# An antibody Fv against a Gimesia tetratricopeptide repeat protein

The binder covers a patch of helix and neighboring loops on its target, a tetratricopeptide repeat protein from Gimesia. The surface mixes acidic and basic side chains with small hydrophobic spots. All structures and outcomes here are computed rather than measured, with each substitution's effect inferred from a model of the complex.

Target sequence: MSTIQDELDRGIALCEAVWRDMSLYEKNYLEAIECFHKVLNLDPLNADALINLGAALSDLGNHQEALKYYHRAEEAGSVDRNLFFNIGVAMMNIDQFTRQEAPKYFQLAADKEPSKKTREAYFDPQAH

Starting heavy and light variable domains: VH: EVQLQQSGAELVKAGASVKLSCPASGLNIANSVLHWVKQRPEQGLEWIGRIAPRNGNTKFDPKFQGKATITADTSSNTAYLQLSSLTSEDTAVYYCARSNMLPFAYWGQGTTLTVSS VL: DIQMTQSSSSFSVSLGDRVTITCKATEDIINDLAWYQQKPGSAPRLLISGASTLQTGVPSRFSGSGSGKDYTLSITSLQTEDVATYYCQQVFLSTRTFGGGTKLEIK

Computed backbone of the complex, before any changes:
């Protein structure tokens, strides 16, 4: 039986490997999402899994779905820097009205600590 | 079986404070998010706030900032709502509810608070 | 913050009626919408999650629909036991805002 930490680490590694090899893009993100869902089946309040699941969805372009998981992480009590940064990224990518809300989340992220168990969602400031 | 067995009715003078309790059974509150909801007589439901007992993190509706404090004690498996500087506007039934990242499927029976002048 | 508005505070209804209760959010809540039933003296009862998913034990005459900012609860043949107050709730943000409620009254 895989531990929560093993599945979390495996999901993160799958996402990071895409950065080195874009041919893995769809395969690895979908497999990472499965890893994070396995964590959530065992611990529905696991904020690291919720944040990383959202980041994988955001990297696949599913920004609205990513927001759902980010808000669940906030409800579970997370104050992780990457939570707020990733909400901002999702809001920048949905529409022009939602984009107006992103700066407050980037500001919230600015005074928080980054976590080693959560990833930043991909963000290209040149595209915005 | 999950149960939220709220404390009994309270009659408290204006200006005082009160602490309402929500002991839980059939679950460990460290694996839950607990919410408090206010309902004035013949009025609607108002979400007050929530606590994640795992780390004590809270969030409140802005209307209750400074009025309400939410705490939890994982060793007694109990969530608490404290209300300060009571006025007649605080006379209401107060519910605790549990989410499991979902809507509120589990509710306490409610605690009636009456604030006398 | 997301505000939830139920446009009608009450309906006068007859048994067997089809009743539709509406709920509007100030922001897109992406189907993160719950419906509750409350009878006097009782805690609210969850009827519908995810805008349209009927909870176990809730009669099939209840249904939910909608998307974006606009949601509805329908009862297709009103029974005596359905006389209650109905609340919507956004569950998209952790702030869990309720609508103002819609009371059904038998005339």
């Amino acid at each position: 039986m895989s531990t929560i930490q093993d599945e979390l680490d495996r999901g993160i590694a799958l996402c990071e490997a895409v950065w080195r090899d874009m041919s893995l893009y769809e395969k690895n993100y979908l497999e990472a999402i499965e890893c994070f869902h396995k964590v959530l089946n065992l611990d529905p309040l696991n904020a690291d899994a919720l944040i990383n699941l959202g980041a994988a969805l955001s990297d696949l372009g599913n920004h609205q779905e990513a927001l759902k998981y980010y808000h669940r992480a906030e409800e579970a009590g997370s104050v992780d820097r990457n939570l707020f940064f990733n909400i901002g990224v999702a809001m920048m990518n949905i529409d022009q009205f939602t984009r107006q809300e992103a700066p407050k989340y980037f500001q919230l992220a600015a005074d928080k600590e980054p976590s080693k168990k959560t990833r930043e969602a991909y963000f290209d400031p040149q595209a915005h | 079986e999950v149960q939220l067995q709220q404390s009994g009715a309270e009659l408290v003078k204006a200006g005082a404070s009160v602490k309402l309790s929500c002991p839980a059974s059939g679950l460990n509150i460290a694996n839950s998010v607990l919410h408090w909801v206010k309902q004035r007589p013949e009025q609607g439901l108002e979400w007050i706030g929530r606590i994640a007992p795992r780390n004590g993190n809270t969030k409140f509706d802005p209307k209750f900032q400074g009025k309400a404090t939410i705490t939890a004690d994982t060793s007694s498996n109990t969530a608490y709502l404290q209300l300060s500087s009571l006025t007649s506007e605080d006379t209401a039934v107060y519910y605790c509810a549990r989410s499991n990242m979902l809507p509120f499927a589990y509710w306490g029976q409610g605690t009636t608070l009456t604030v006398s002048s | 913050d997301i505000q939830m508005t139920q446009s009608s505070s009450s309906f006068s209804v007859s048994l067997g009626d089809r009743v539709t209760i509406t709920c509007k959010a100030t922001e897109d809540i992406i189907n993160d919408l719950a419906w509750y039933q409350q009878k006097p003296g009782s805690a609210p009862r969850l009827l519908i999650s995810g805008a349209s998913t009927l909870q176990t034990g809730v009669p099939s005459r209840f249904s939910g629909s909608g998307s974006g900012k606009d949601y509805t609860l329908s009862i297709t043949s009103l029974q005596t036991e359905d006389v209650a107050t109905y609340y919507c709730q956004q569950v998209f943000l952790s702030t869990r805002t309720f609508g103002g409620g819609t009371k059904l009254e038998i005339k």

Numbering runs sequentially along each chain and follows no antibody scheme. On the target, the helical part of the site stretches from Gln64 to Ala76, while loops supply Asp43 to Asn46 and Gly77. The heavy chain lies over the loops and the end of the helix, and the light chain follows the helix from Gln64 to Glu75.

Each variant is built on and compared with the working design, the best sequence up to that point.

## Heavy-chain R50Y

R50Y is predicted to bind far worse. In the starting design, heavy-chain Arg50 in CDR-H2 hydrogen-bonds to the backbone of target Glu74 and rests against Glu75. With tyrosine, the model finds no reliable binding arrangement. A rigid, neutral ring is probably a poor substitute for a flexible, positive side chain at this acidic spot.

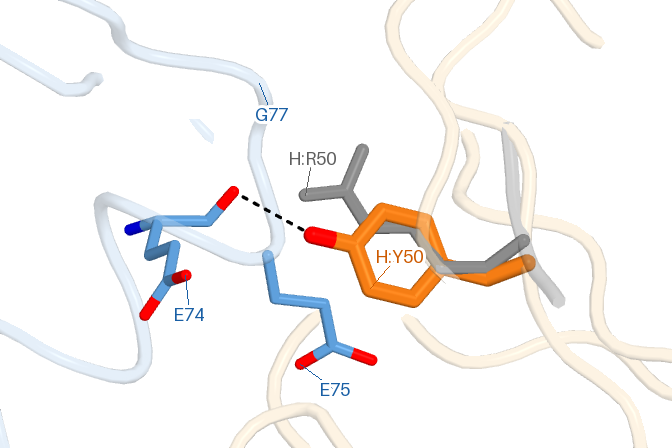
Heavy-chain R50Y beside target Glu74, Glu75 and Gly77, with the old side chain in gray, the new one in orange and target residues in blue. In every panel, a dashed line is a polar contact in that particular model; the text follows the consensus of the predictions, so the two can differ.

## Heavy-chain R50K

Lysine at the same position is computed to be unfavorable, though less so than tyrosine. It still lies against target Glu75, but its hydrogen bond moves from the backbone of Glu74 to that of Glu75. Heavy-chain Asn55 and Asn57 gain backbone hydrogen bonds to target Ala76 and Gly77, respectively. Light-chain Asp32 gains a salt bridge to target Arg72 but no longer packs against Lys68.

Taken together, these variants suggest that positive charge helps, but that arginine's reach and hydrogen-bonding geometry also matter. Arg50 stays.

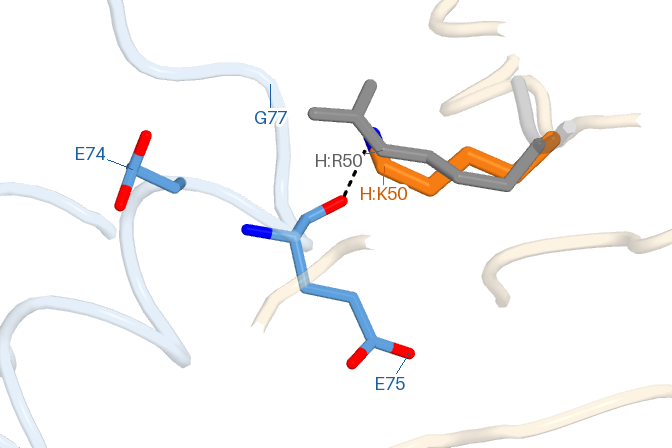
Heavy-chain R50K with target Glu74, Glu75 and Gly77.

## Light-chain S94T

S94T is predicted to diminish binding sharply. Light-chain Ser94 in CDR-L3 sits against target Glu75, and the threonine variant yields no dependable model of the complex. Threonine keeps the hydroxyl and adds only a methyl group, so space here may be very tight.

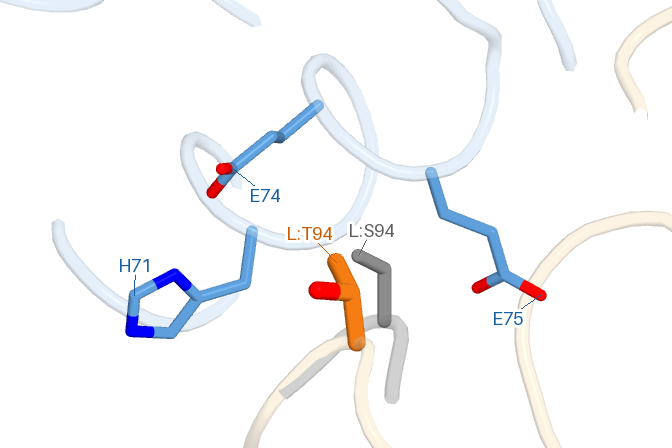
Light-chain S94T with target His71, Glu74 and Glu75.

## Light-chain R96K

R96K is predicted to bind better. Both arginine and lysine at this CDR-L3 position form a salt bridge with target Glu75, and the variant adds another between light-chain Asp32 and target Arg72. The slimmer lysine may fit more easily among the side chains surrounding Glu75, letting the light chain settle against the helix. R96K is carried forward into the working design.

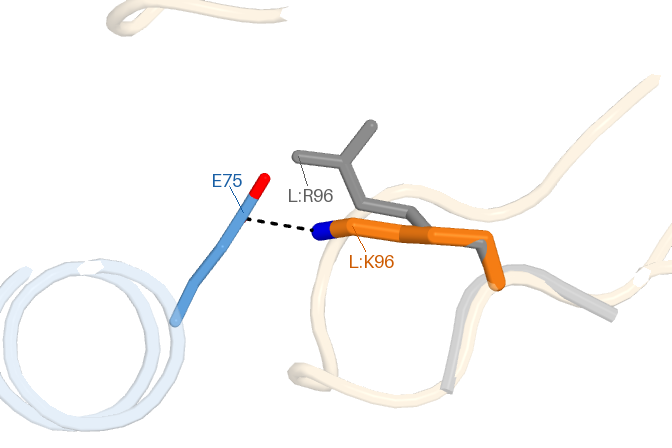
Light-chain R96K with target Glu75.

## Light-chain D32E

Predicted binding is essentially unchanged by D32E. Like the aspartate it replaces in CDR-L1, glutamate leans on target Lys68 and forms salt bridges with Lys68 and Arg72. These flexible basic partners can apparently accommodate either length of acid. The working design keeps Asp32.

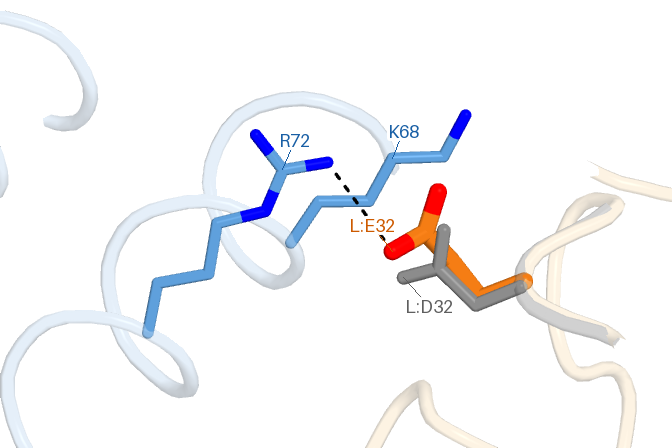
Light-chain D32E with target Lys68 and Arg72.

## Light-chain L93S

L93S is computed to be highly unfavorable. Light-chain Leu93 in CDR-L3 packs against target His71, which serine hardly reaches. Heavy-chain Lys59 also loses its salt bridge to target Glu74, and light-chain Ser94 comes away from Glu75, although heavy-chain Asn55 and Asn57 gain contacts with target Gly77. Leucine's fit against the histidine ring seems to help position the surrounding interface, and it is retained.

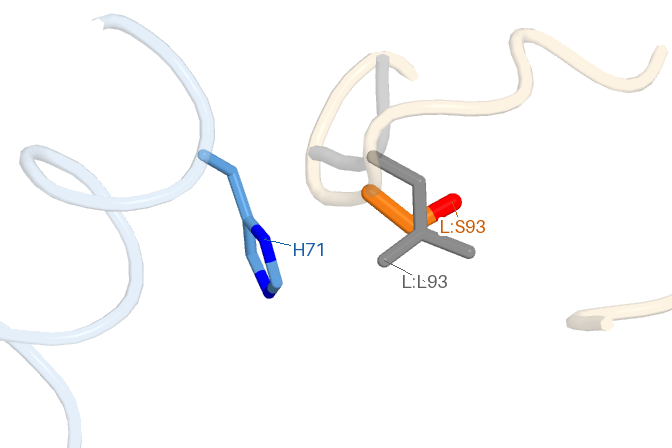
Light-chain L93S with target His71.

## Heavy-chain S32M

S32M makes no appreciable difference to predicted binding. Serine and methionine at this CDR-H1 position both only graze target Leu45, so the larger, more hydrophobic side chain finds no new packing. The substitution is not adopted.

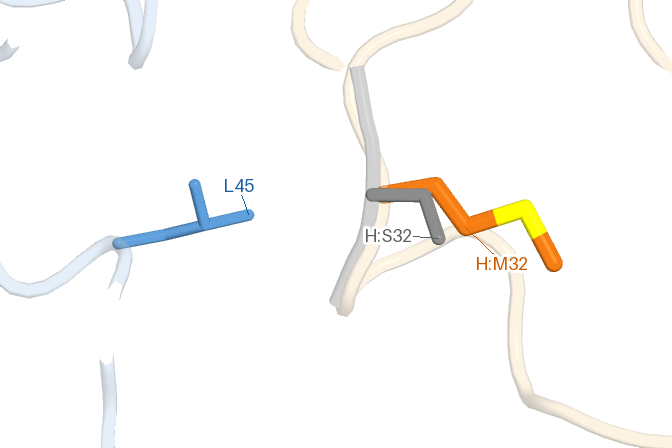
Heavy-chain S32M with target Leu45.

## Heavy-chain A52K

The A52K variant is predicted to bind much worse. Heavy-chain Ala52 in CDR-H2 nestles against target Ala76 at the end of the helix, and with lysine the model cannot place the antibody with confidence. Such a close approach likely leaves no room for a long, charged side chain, even with glutamates nearby.

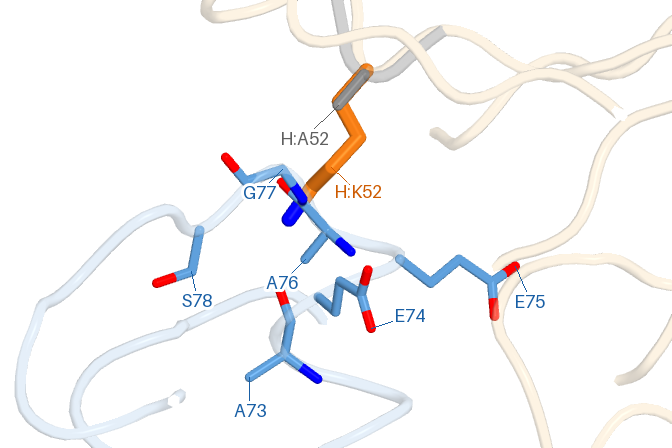
Heavy-chain A52K, laid onto the earlier design's pose, with target residues Ala73 through Ser78.

## Light-chain D28I

D28I is predicted to diminish binding. Light-chain Asp28 in CDR-L1 hydrogen-bonds to target Gln64 in the working design, whereas isoleucine keeps no consistent contact with the target. The likely cost is a polar interaction lost with no hydrophobic packing in return, and Asp28 remains.

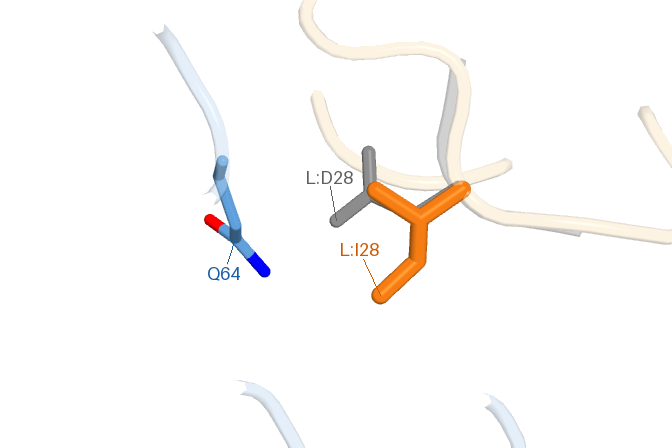
Light-chain D28I with target Gln64.

## Light-chain F92L

Replacing light-chain Phe92 with leucine is computed to be unfavorable. The CDR-L3 phenylalanine spans target Leu67, Lys68 and His71. Leucine still meets Lys68 and His71 but misses Leu67, and the salt bridge from light-chain Asp32 to target Arg72 disappears. The broad aromatic ring appears to cover this face of the helix more fully, so it is kept.

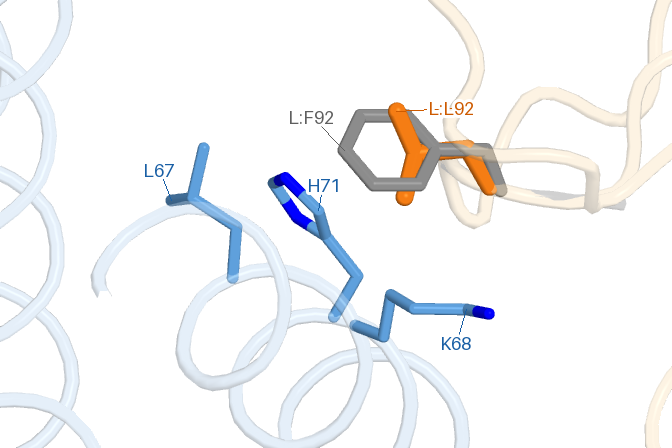
Light-chain F92L with target Leu67, Lys68 and His71.

## Light-chain S94N

S94N is predicted to bind far worse. In the working design, light-chain Ser94 touches target Glu74 and Glu75, but asparagine retains only Glu74. Salt bridges also break between heavy-chain Lys59 and target Glu74, and between light-chain Asp32 and target Arg72. Since threonine and asparagine are both polar and larger than serine, size is the likeliest shared problem.

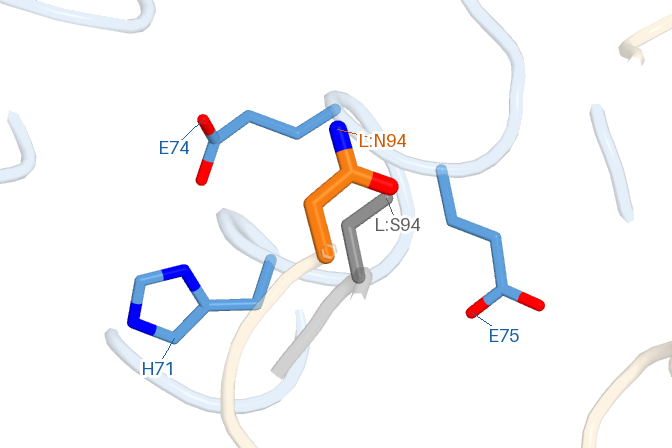
Light-chain S94N with target His71, Glu74 and Glu75.

## Light-chain L93F

A large drop in binding is predicted for L93F. Leucine's packing on target His71 is lost, and phenylalanine finds no lasting partner. As with L93S, heavy-chain Lys59 parts from target Glu74 and light-chain Ser94 from Glu75. The position seems to need leucine's particular size and shape, beyond hydrophobicity alone, so the working design is unchanged.

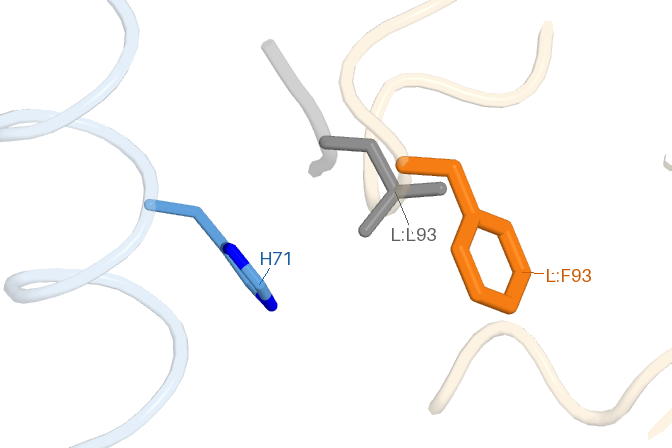
Light-chain L93F with target His71.

## Light-chain D32S

D32S is computed to be strongly unfavorable. Light-chain Asp32 pairs with target Lys68 and Arg72, and the serine variant gives no trustworthy docked structure. Because glutamate is tolerated here, the missing negative charge is the probable cause.

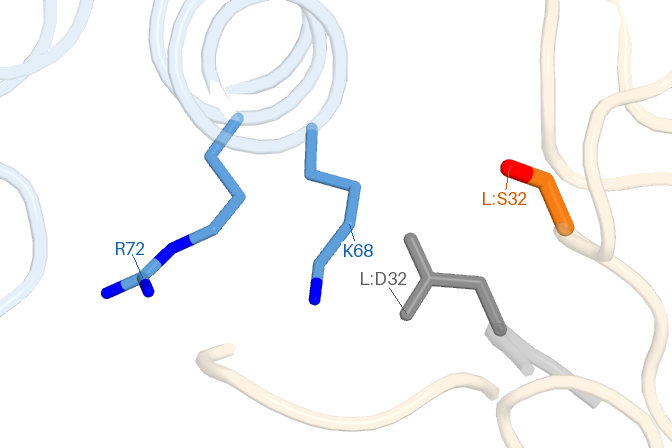
Light-chain D32S with target Lys68 and Arg72.

## Heavy-chain M101P

M101P is predicted to boost binding. In the working design, heavy-chain Met101 in CDR-H3 contacts target Pro44, Leu50 and Arg72. Proline keeps Pro44 and Arg72 and trades Leu50 for Leu45. Next door, heavy-chain Leu102 now packs against target Arg72 and hydrogen-bonds through its own backbone to Glu75, while heavy-chain His35 loses its hydrogen bond to that glutamate. Proline restricts the backbone and may hold the loop in a shape that brings Leu102 onto the target. The substitution is carried forward.

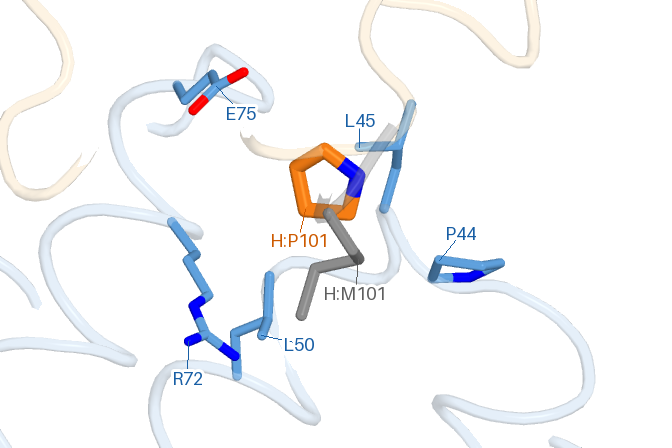
Heavy-chain M101P with target Pro44, Leu45, Leu50, Arg72 and Glu75.

## The resulting design

The best design combines light-chain R96K with heavy-chain M101P. It is predicted to bind far better than the starting antibody, and its interface is modelled with confidence.

Final sequences: VH: EVQLQQSGAELVKAGASVKLSCPASGLNIANSVLHWVKQRPEQGLEWIGRIAPRNGNTKFDPKFQGKATITADTSSNTAYLQLSSLTSEDTAVYYCARSNPLPFAYWGQGTTLTVSS VL: DIQMTQSSSSFSVSLGDRVTITCKATEDIINDLAWYQQKPGSAPRLLISGASTLQTGVPSRFSGSGSGKDYTLSITSLQTEDVATYYCQQVFLSTKTFGGGTKLEIK

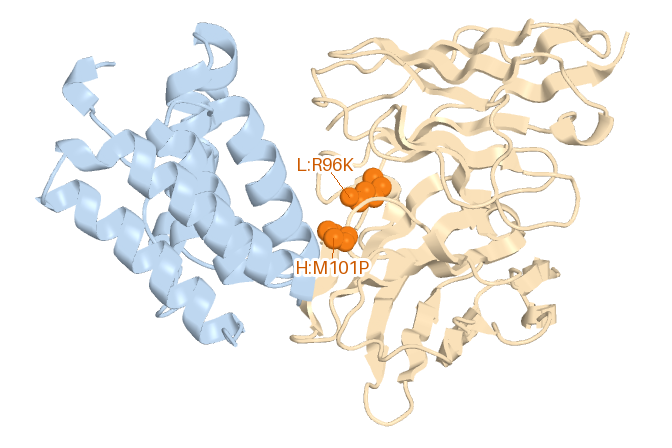
The whole final complex, with the target in pale blue, the binder in pale orange and the side chains that differ from the start as orange spheres.

## What this target wants from a binder

The predictions favor matching the charges along the target helix. Target Glu74 and Glu75 are best met by arginine at heavy-chain 50 and lysine at light-chain 96, so the better basic residue depends on the position. Heavy-chain Lys59 and Ser99 also engage these glutamates, though neither is varied here. Target Lys68 and Arg72 call for an acid at light-chain 32, either aspartate or glutamate, and target Gln64 suits the hydrogen-bonding aspartate at light-chain 28.

For packing, the models prefer phenylalanine at light-chain 92 and leucine at light-chain 93 around target His71, with proline at heavy-chain 101 against target Pro44, Leu45 and Arg72. They favor keeping light-chain Ser94 and heavy-chain Ala52 small. The changes to avoid are adding bulk at those close approaches, removing the charge at heavy-chain 50 or light-chain 32, and altering the fit over target His71.